Designing a nanobody against a DUF1330 protein

The target is a DUF1330 domain-containing protein from Betaproteobacteria, and the binder is a nanobody. All structures and outcomes here are computed rather than measured, with the effect of each substitution inferred from how a predicted interface scores.

Target sequence: MPAYIVVDTVIKNEAEMEQYKLRAKPLVEKFGGQYLARGGQLVVKEHKLWSPTRIVLLRFDSVKQAEDFYESVEYQELLPVSRKAADRTFLIVEGIE

Starting design: EVQLVESGGGLVQAGGSLRLFCAASGFTLSDGLTAWLRQAPGKRREWVALINKHGRTSYADSVKDRFTISRDNAKNTVSLQMNSLKPEDTAIYFCARLINYEEWLWGQGTQVTVSS

In silico complex, binder last:
Amino acid sequence: MPAYIVVDTVIKNEAEMEQYKLRAKPLVEKFGGQYLARGGQLVVKEHKLWSPTRIVLLRFDSVKQAEDFYESVEYQELLPVSRKAADRTFLIVEGIE
Amino acid sequence: EVQLVESGGGLVQAGGSLRLFCAASGFTLSDGLTAWLRQAPGKRREWVALINKHGRTSYADSVKDRFTISRDNAKNTVSLQMNSLKPEDTAIYFCARLINYEEWLWGQGTQVTVSS
Repeated sequence: MPAYIVVDTVIKNEAEMEQYKLRAKPLVEKFGGQYLARGGQLVVKEHKLWSPTRIVLLRFDSVKQAEDFYESVEYQELLPVSRKAADRTFLIVEGIE
Repeated sequence: EVQLVESGGGLVQAGGSLRLFCAASGFTLSDGLTAWLRQAPGKRREWVALINKHGRTSYADSVKDRFTISRDNAKNTVSLQMNSLKPEDTAIYFCARLINYEEWLWGQGTQVTVSS
């Protein structure tokens, strides 16, 4: 069963966000992840649960692989850069395909 | 009622080995993310090693191939085997457990001192 990471981001610091993006991409790929969306045009039709602003969508082969990525030393070291750059919702959901 | 207790710290000569233990009470380590971190005097606390609920391990580059994190589910402990120790490994070592989103439970720490 594949897994998807969904990240909604409110950017606070553009320079820090660029540093995060540069470091995050190779790490995602190292753990077998694929970017399916990375801050492209977002069309919000309804927002009663939350008001998303910038969506990243990643695909992994499993929830386990997505967790191995998030719970790696490398990604945990990158989290302070992310926190300076943005406020986030970050979740992992098991997919159908 | 819930806590982490580190042990096994001490003084060791450079090139030596030491094994740290982290015992959990009030909860089960095997169902979440457990870490070793360290803090040298005047420096920020840094990640050393992680073991997740799947058993996957991850290490900081500075300790890779010298340190091994492992979990004993029967004893509800996580350990850190430290080989080929260097003076720069001198620090207080902390065990930590992710308990809710970004919230970590910390042990009191155990001192490791590596003399040259």

Numbering runs sequentially along each chain, without an antibody scheme. The starting design sits on a largely helical, acidic surface, mainly through CDR2. There, binder Leu50 packs against target Ser72 and Val73, Asn52 hydrogen-bonds to Asp68 and Glu71, and Ser58 hydrogen-bonds to Glu74 and the Val73 backbone. Binder Lys53 and His54 engage target Glu67, while Arg56 pairs with Asp68 near the target's Lys64. Outside CDR2, binder Leu33 rests on target Glu71, Trp47 on Gln76 and Glu77, and Glu102 forms a salt bridge with Arg83.

Each step alters the incumbent, the best design so far, and is compared with it. Substitutions are always in the binder.

1. Asn52Lys with Tyr59Phe, both in CDR2, ranks far worse than the starting design. The variant has no reliable pose, so its contacts are unknown. In the incumbent, Asn52 hydrogen-bonds to target Asp68 and Glu71, while Tyr59 only grazes Val73. Lysine complements those acids in charge but may be too long to take the place of a compact amide.

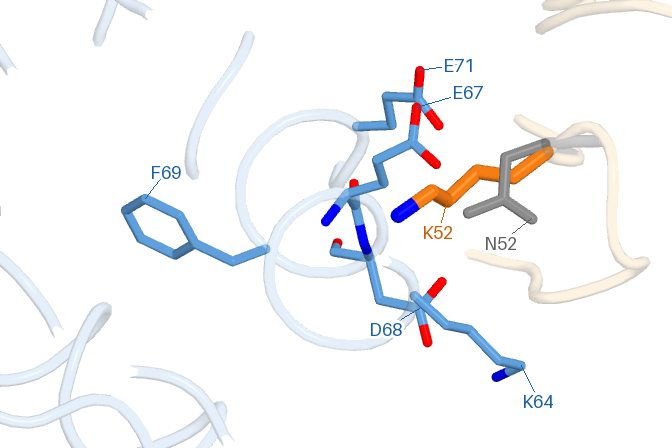
Asn52Lys laid onto the earlier pose near target Asp68 and Glu71, with the old side chain gray, the new one orange and target residues blue. The close-ups each come from a single predicted structure, whose polar contacts are dashed; the text follows the consensus of the predictions, so the two can differ.

2. Leu33Phe in CDR1 and Glu102Asp in CDR3 are together predicted to impair binding severely. The model cannot place this variant with confidence. A rigid ring may fit poorly where leucine lies on target Glu71, and the shorter aspartate may struggle to reach target Arg83. Either could be responsible.

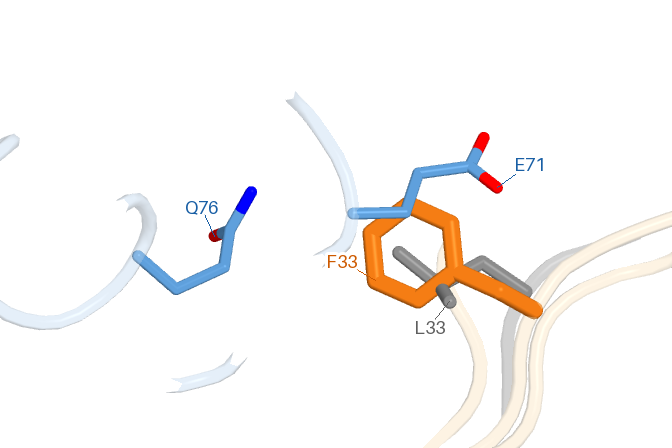
Leu33Phe beside target Glu71 and Gln76.

3. With Leu50Phe and Tyr59Asn in CDR2, predicted binding is much weaker. No dependable pose emerges. Leu50 packs against target Ser72 and Val73, where a larger ring could crowd the interface. Asparagine at 59 also removes an aromatic side chain that might support the nanobody itself.

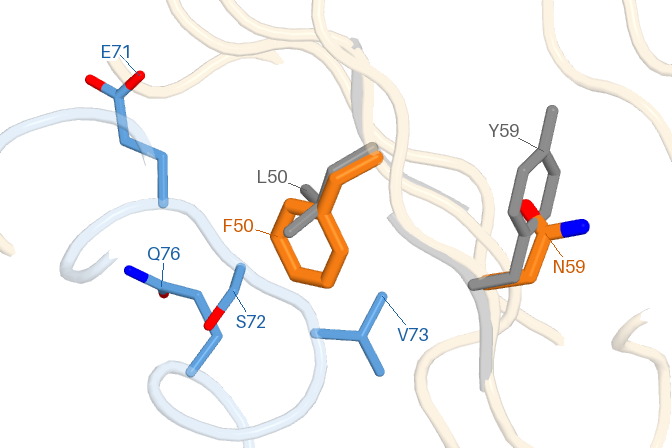
Leu50Phe and Tyr59Asn with target Glu71, Ser72, Val73 and Gln76.

4. The CDR2 pair His54Lys and Tyr59Trp scores far below the incumbent. Its placement is uncertain. His54 packs on target Lys64 and hydrogen-bonds to Glu67, so a lysine here would lose the ring and could bring like charges together. The bulkier tryptophan may also contribute.

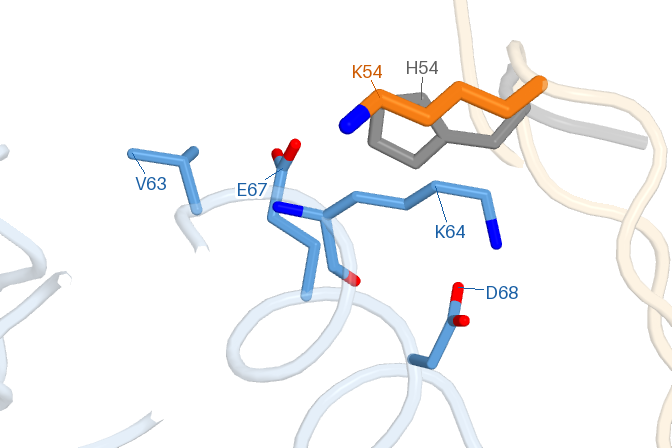
His54Lys laid onto the earlier pose near target Lys64 and Glu67.

5. Arg56Gly, alone in CDR2, is predicted to improve binding. Arginine makes a salt bridge with target Asp68 but also lies near the positive Lys64, whereas glycine hardly touches Asp68. Elsewhere, binder Trp47 gains packing on Val73 and His54 on Glu67. Relief from bulk or repulsion seems to outweigh the lost salt bridge. This variant becomes the incumbent.

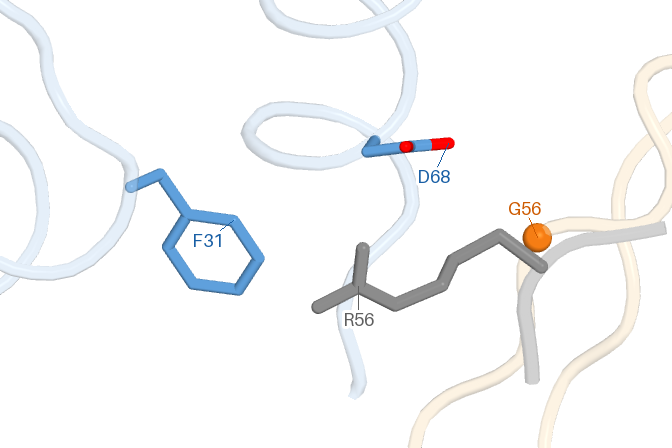
Arg56Gly beside target Phe31 and Asp68.

6. Combining Thr34Met in CDR1 with Gly56Arg gives a design that ranks worse. Neither threonine nor methionine at 34 keeps steady contact with the target. Arg56 recovers its packing and salt bridge with Asp68, while binder Trp47 loses Val73. Since this reverses step 5, arginine is the likelier cause, though an indirect effect of methionine remains possible. Gly56 stays.

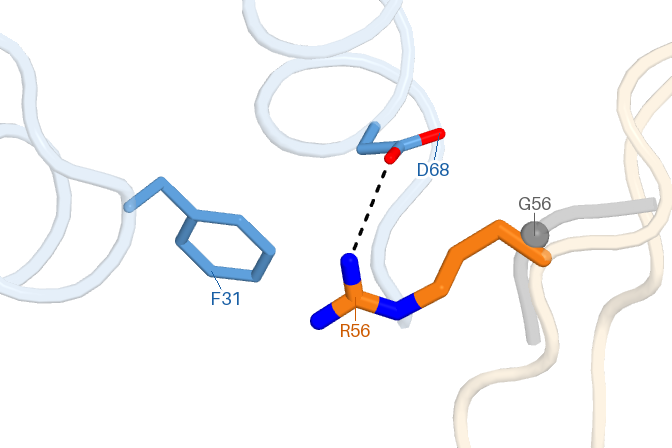
Gly56Arg beside target Phe31 and Asp68.

7. Leu33Ala and Tyr59Arg are predicted to destabilize the complex greatly. The variant finds no convincing position on the target. Alanine would give up most of leucine's packing on target Glu71, and arginine puts a flexible charged chain at the edge of the site near Val73. Their effects cannot be separated.

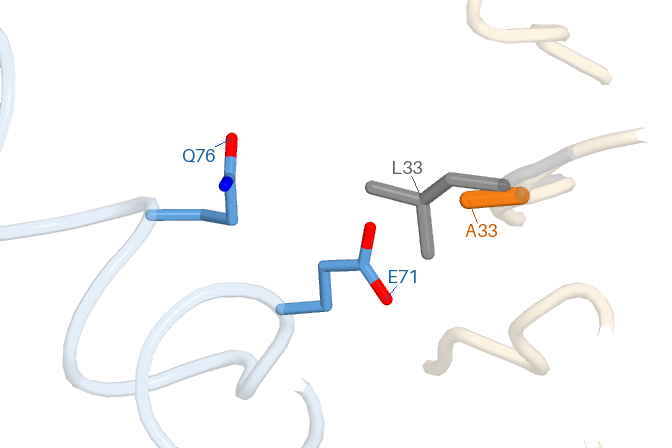
Leu33Ala laid onto the earlier pose near target Glu71 and Gln76.

8. Predicted binding is far weaker with Leu33Pro and Leu50Arg. Again the pose is unresolved. Proline may distort CDR1 where it meets target Glu71. Arginine would have to fit a long, charged chain where the incumbent's Leu50 packs against the uncharged Ser72, Val73 and Gln76.

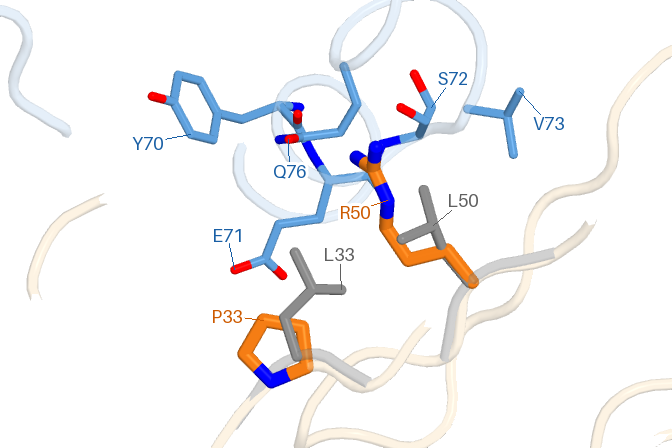
Leu50Arg and Leu33Pro laid onto the earlier pose along target Tyr70 to Val73 and Gln76.

9. Lys53Arg with Gly56Arg scores below the incumbent. Lys53 only brushes target Glu67 in the incumbent, and Arg53 forms a salt bridge with it. Arg56 pairs with Asp68 but again approaches target Lys64. The added salt bridges bring no net gain, plausibly because arginine at 56 carries the same cost inferred in step 5.

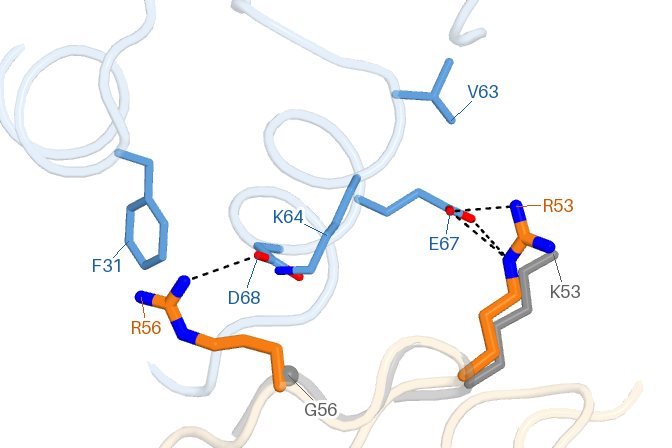
Gly56Arg and Lys53Arg near target Lys64, Glu67 and Asp68.

10. Ser58Lys in CDR2 is predicted to impair binding sharply on its own. No trustworthy pose remains. Serine packs against target Ser72 and Val73 and hydrogen-bonds to Glu74 and the Val73 backbone. Lysine probably cannot reproduce such short-range geometry, however attractive the neighboring glutamate looks.

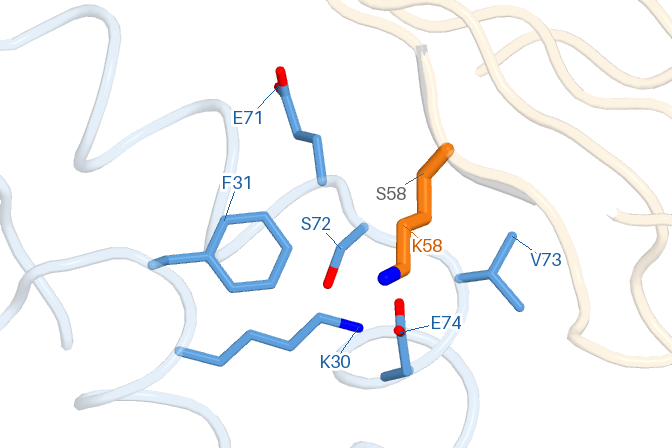
Ser58Lys laid onto the earlier pose near target Ser72, Val73 and Glu74.

11. The variant carrying Lys53Ile and Glu102Trp ranks worse. Isoleucine, like the lysine it replaces, scarcely reaches target Glu67. Tryptophan trades Glu102's packing and salt bridge with target Arg83 for a glancing contact. Binder Leu50 also loses Gln76, and Ser58 its packing on Val73. The missing charge pair is a plausible cause, though it is not tested alone.

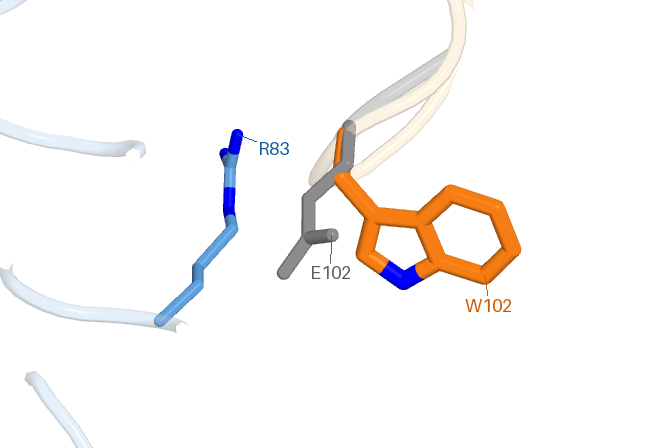
Glu102Trp beside target Arg83.

12. Leu50Val together with Gly56Ser is predicted to stabilize the complex. Valine keeps the packing on target Val73 but gives up Ser72 and Gln76, and binder Trp47 also loses Val73. Ser56 hydrogen-bonds to target Lys64 and Asp68. A small neutral hydroxyl can serve either charge, which may explain the gain, but valine's share is unknown. Both substitutions pass into the new incumbent.

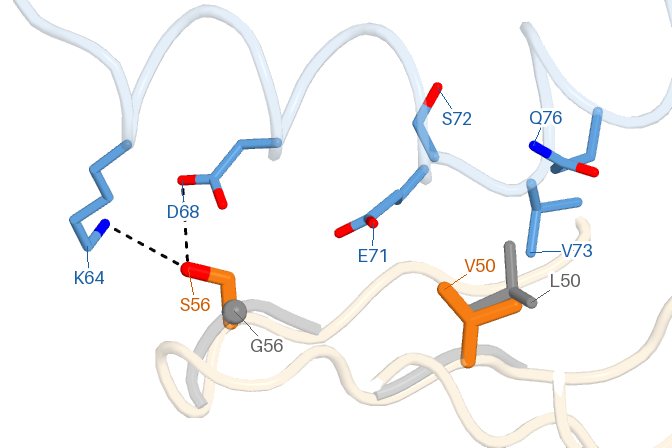
Leu50Val and Gly56Ser with target Lys64, Asp68, Ser72, Val73 and Gln76.

13. Ser58Ala scores far below this incumbent. The model no longer settles on a pose. Alanine removes only the hydroxyl, so crowding is an unlikely explanation. Read alongside step 10, this suggests that serine's hydrogen bonding around target Val73 and Glu74 helps anchor the nanobody.

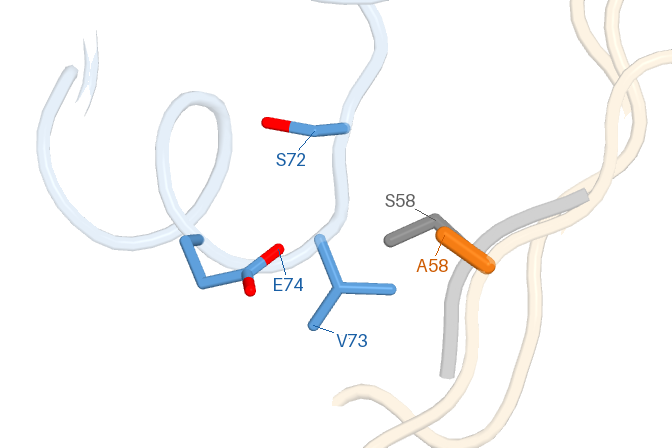
Ser58Ala beside target Ser72, Val73 and Glu74.

14. Asn52Ala makes predicted binding much weaker. This variant also lacks a well-defined pose. Alanine has no amide to donate hydrogen bonds to target Asp68 and Glu71, and offers less packing against Glu71. With step 1, this points to a need for polar chemistry of the right length.

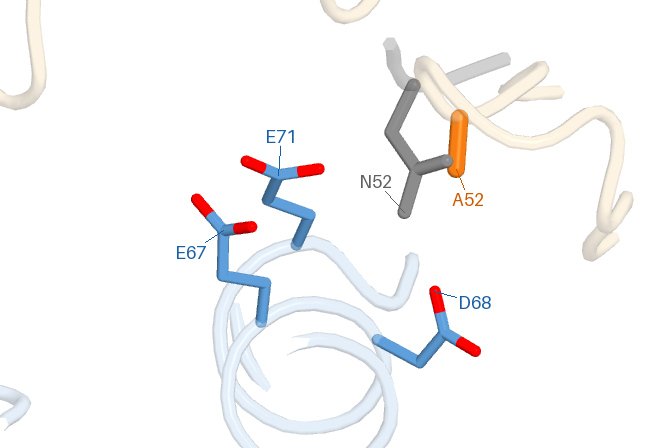
Asn52Ala beside target Glu67, Asp68 and Glu71.

15. Tyr59Phe leaves predicted binding about the same. Either ring merely skims target Val73, so the hydroxyl appears dispensable. This points to Asn52Lys as the cause in step 1, although the background now differs. The incumbent keeps Tyr59.

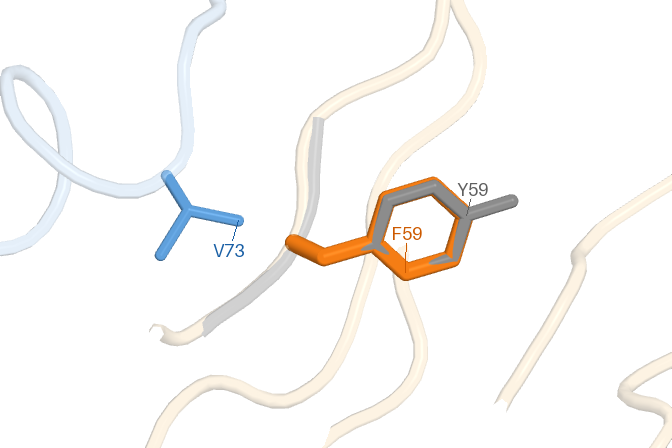
Tyr59Phe beside target Val73.

16. Lys53Arg with Ser56Arg ranks far worse. Arg53 preserves the salt bridge that this incumbent's Lys53 makes with target Glu67. Arg56 packs on Phe31 and Asp68 and forms a salt bridge with the latter, but replaces serine's hydrogen bond to target Lys64 with a like-charge approach. Position 56 is the likelier cause, as steps 5, 6 and 9 also suggest.

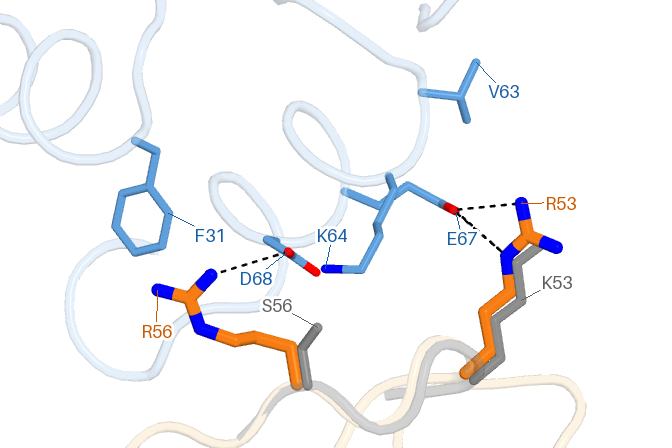
Ser56Arg and Lys53Arg near target Phe31, Lys64, Glu67 and Asp68.

The best design overall comes from step 12 and differs from the start by Leu50Val and Arg56Ser. It ranks far better than the starting design, and its interface is predicted with confidence, although the binder's own framework Lys64 lies near the like-charged target Lys30.

Final design: EVQLVESGGGLVQAGGSLRLFCAASGFTLSDGLTAWLRQAPGKRREWVAVINKHGSTSYADSVKDRFTISRDNAKNTVSLQMNSLKPEDTAIYFCARLINYEEWLWGQGTQVTVSS

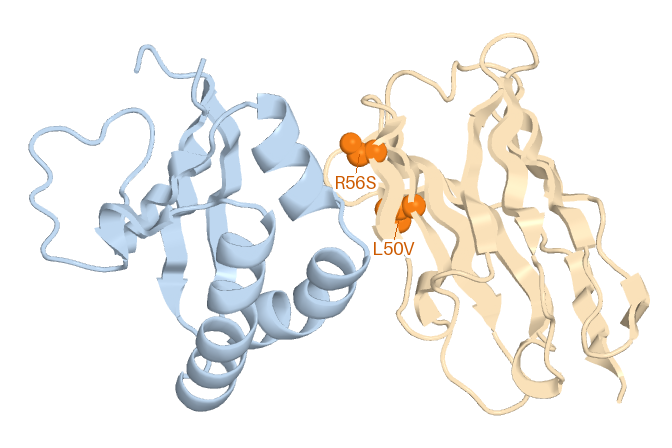
The whole final complex, with the target pale blue, the binder pale orange and side chains that differ from the start as orange spheres.

For this target, the predictions favor compact hydrogen-bonding side chains in CDR2. The clearest cases are binder Asn52, facing target Asp68 and Glu71, and Ser58, facing Val73 and Glu74. Position 56, between target Lys64 and Asp68, does best with a small, uncharged residue, serine in the top design.

The predictions also favor valine or leucine at binder position 50 against target Val73, Leu33 on Glu71, His54 by Lys64 and Glu67, and Glu102 opposite Arg83, though these are only ever changed in pairs. Binder Lys53 retains its salt bridge to Glu67, the untested Trp47 packs on Gln76 and Glu77, and position 59 accepts tyrosine or phenylalanine.

What the predictions disfavor is removing the polar groups at 52 and 58, or placing long, positive side chains at 56, 58 and probably 52. The surface is acidic, but close fit and well-placed hydrogen bonds appear to count for more than added charge.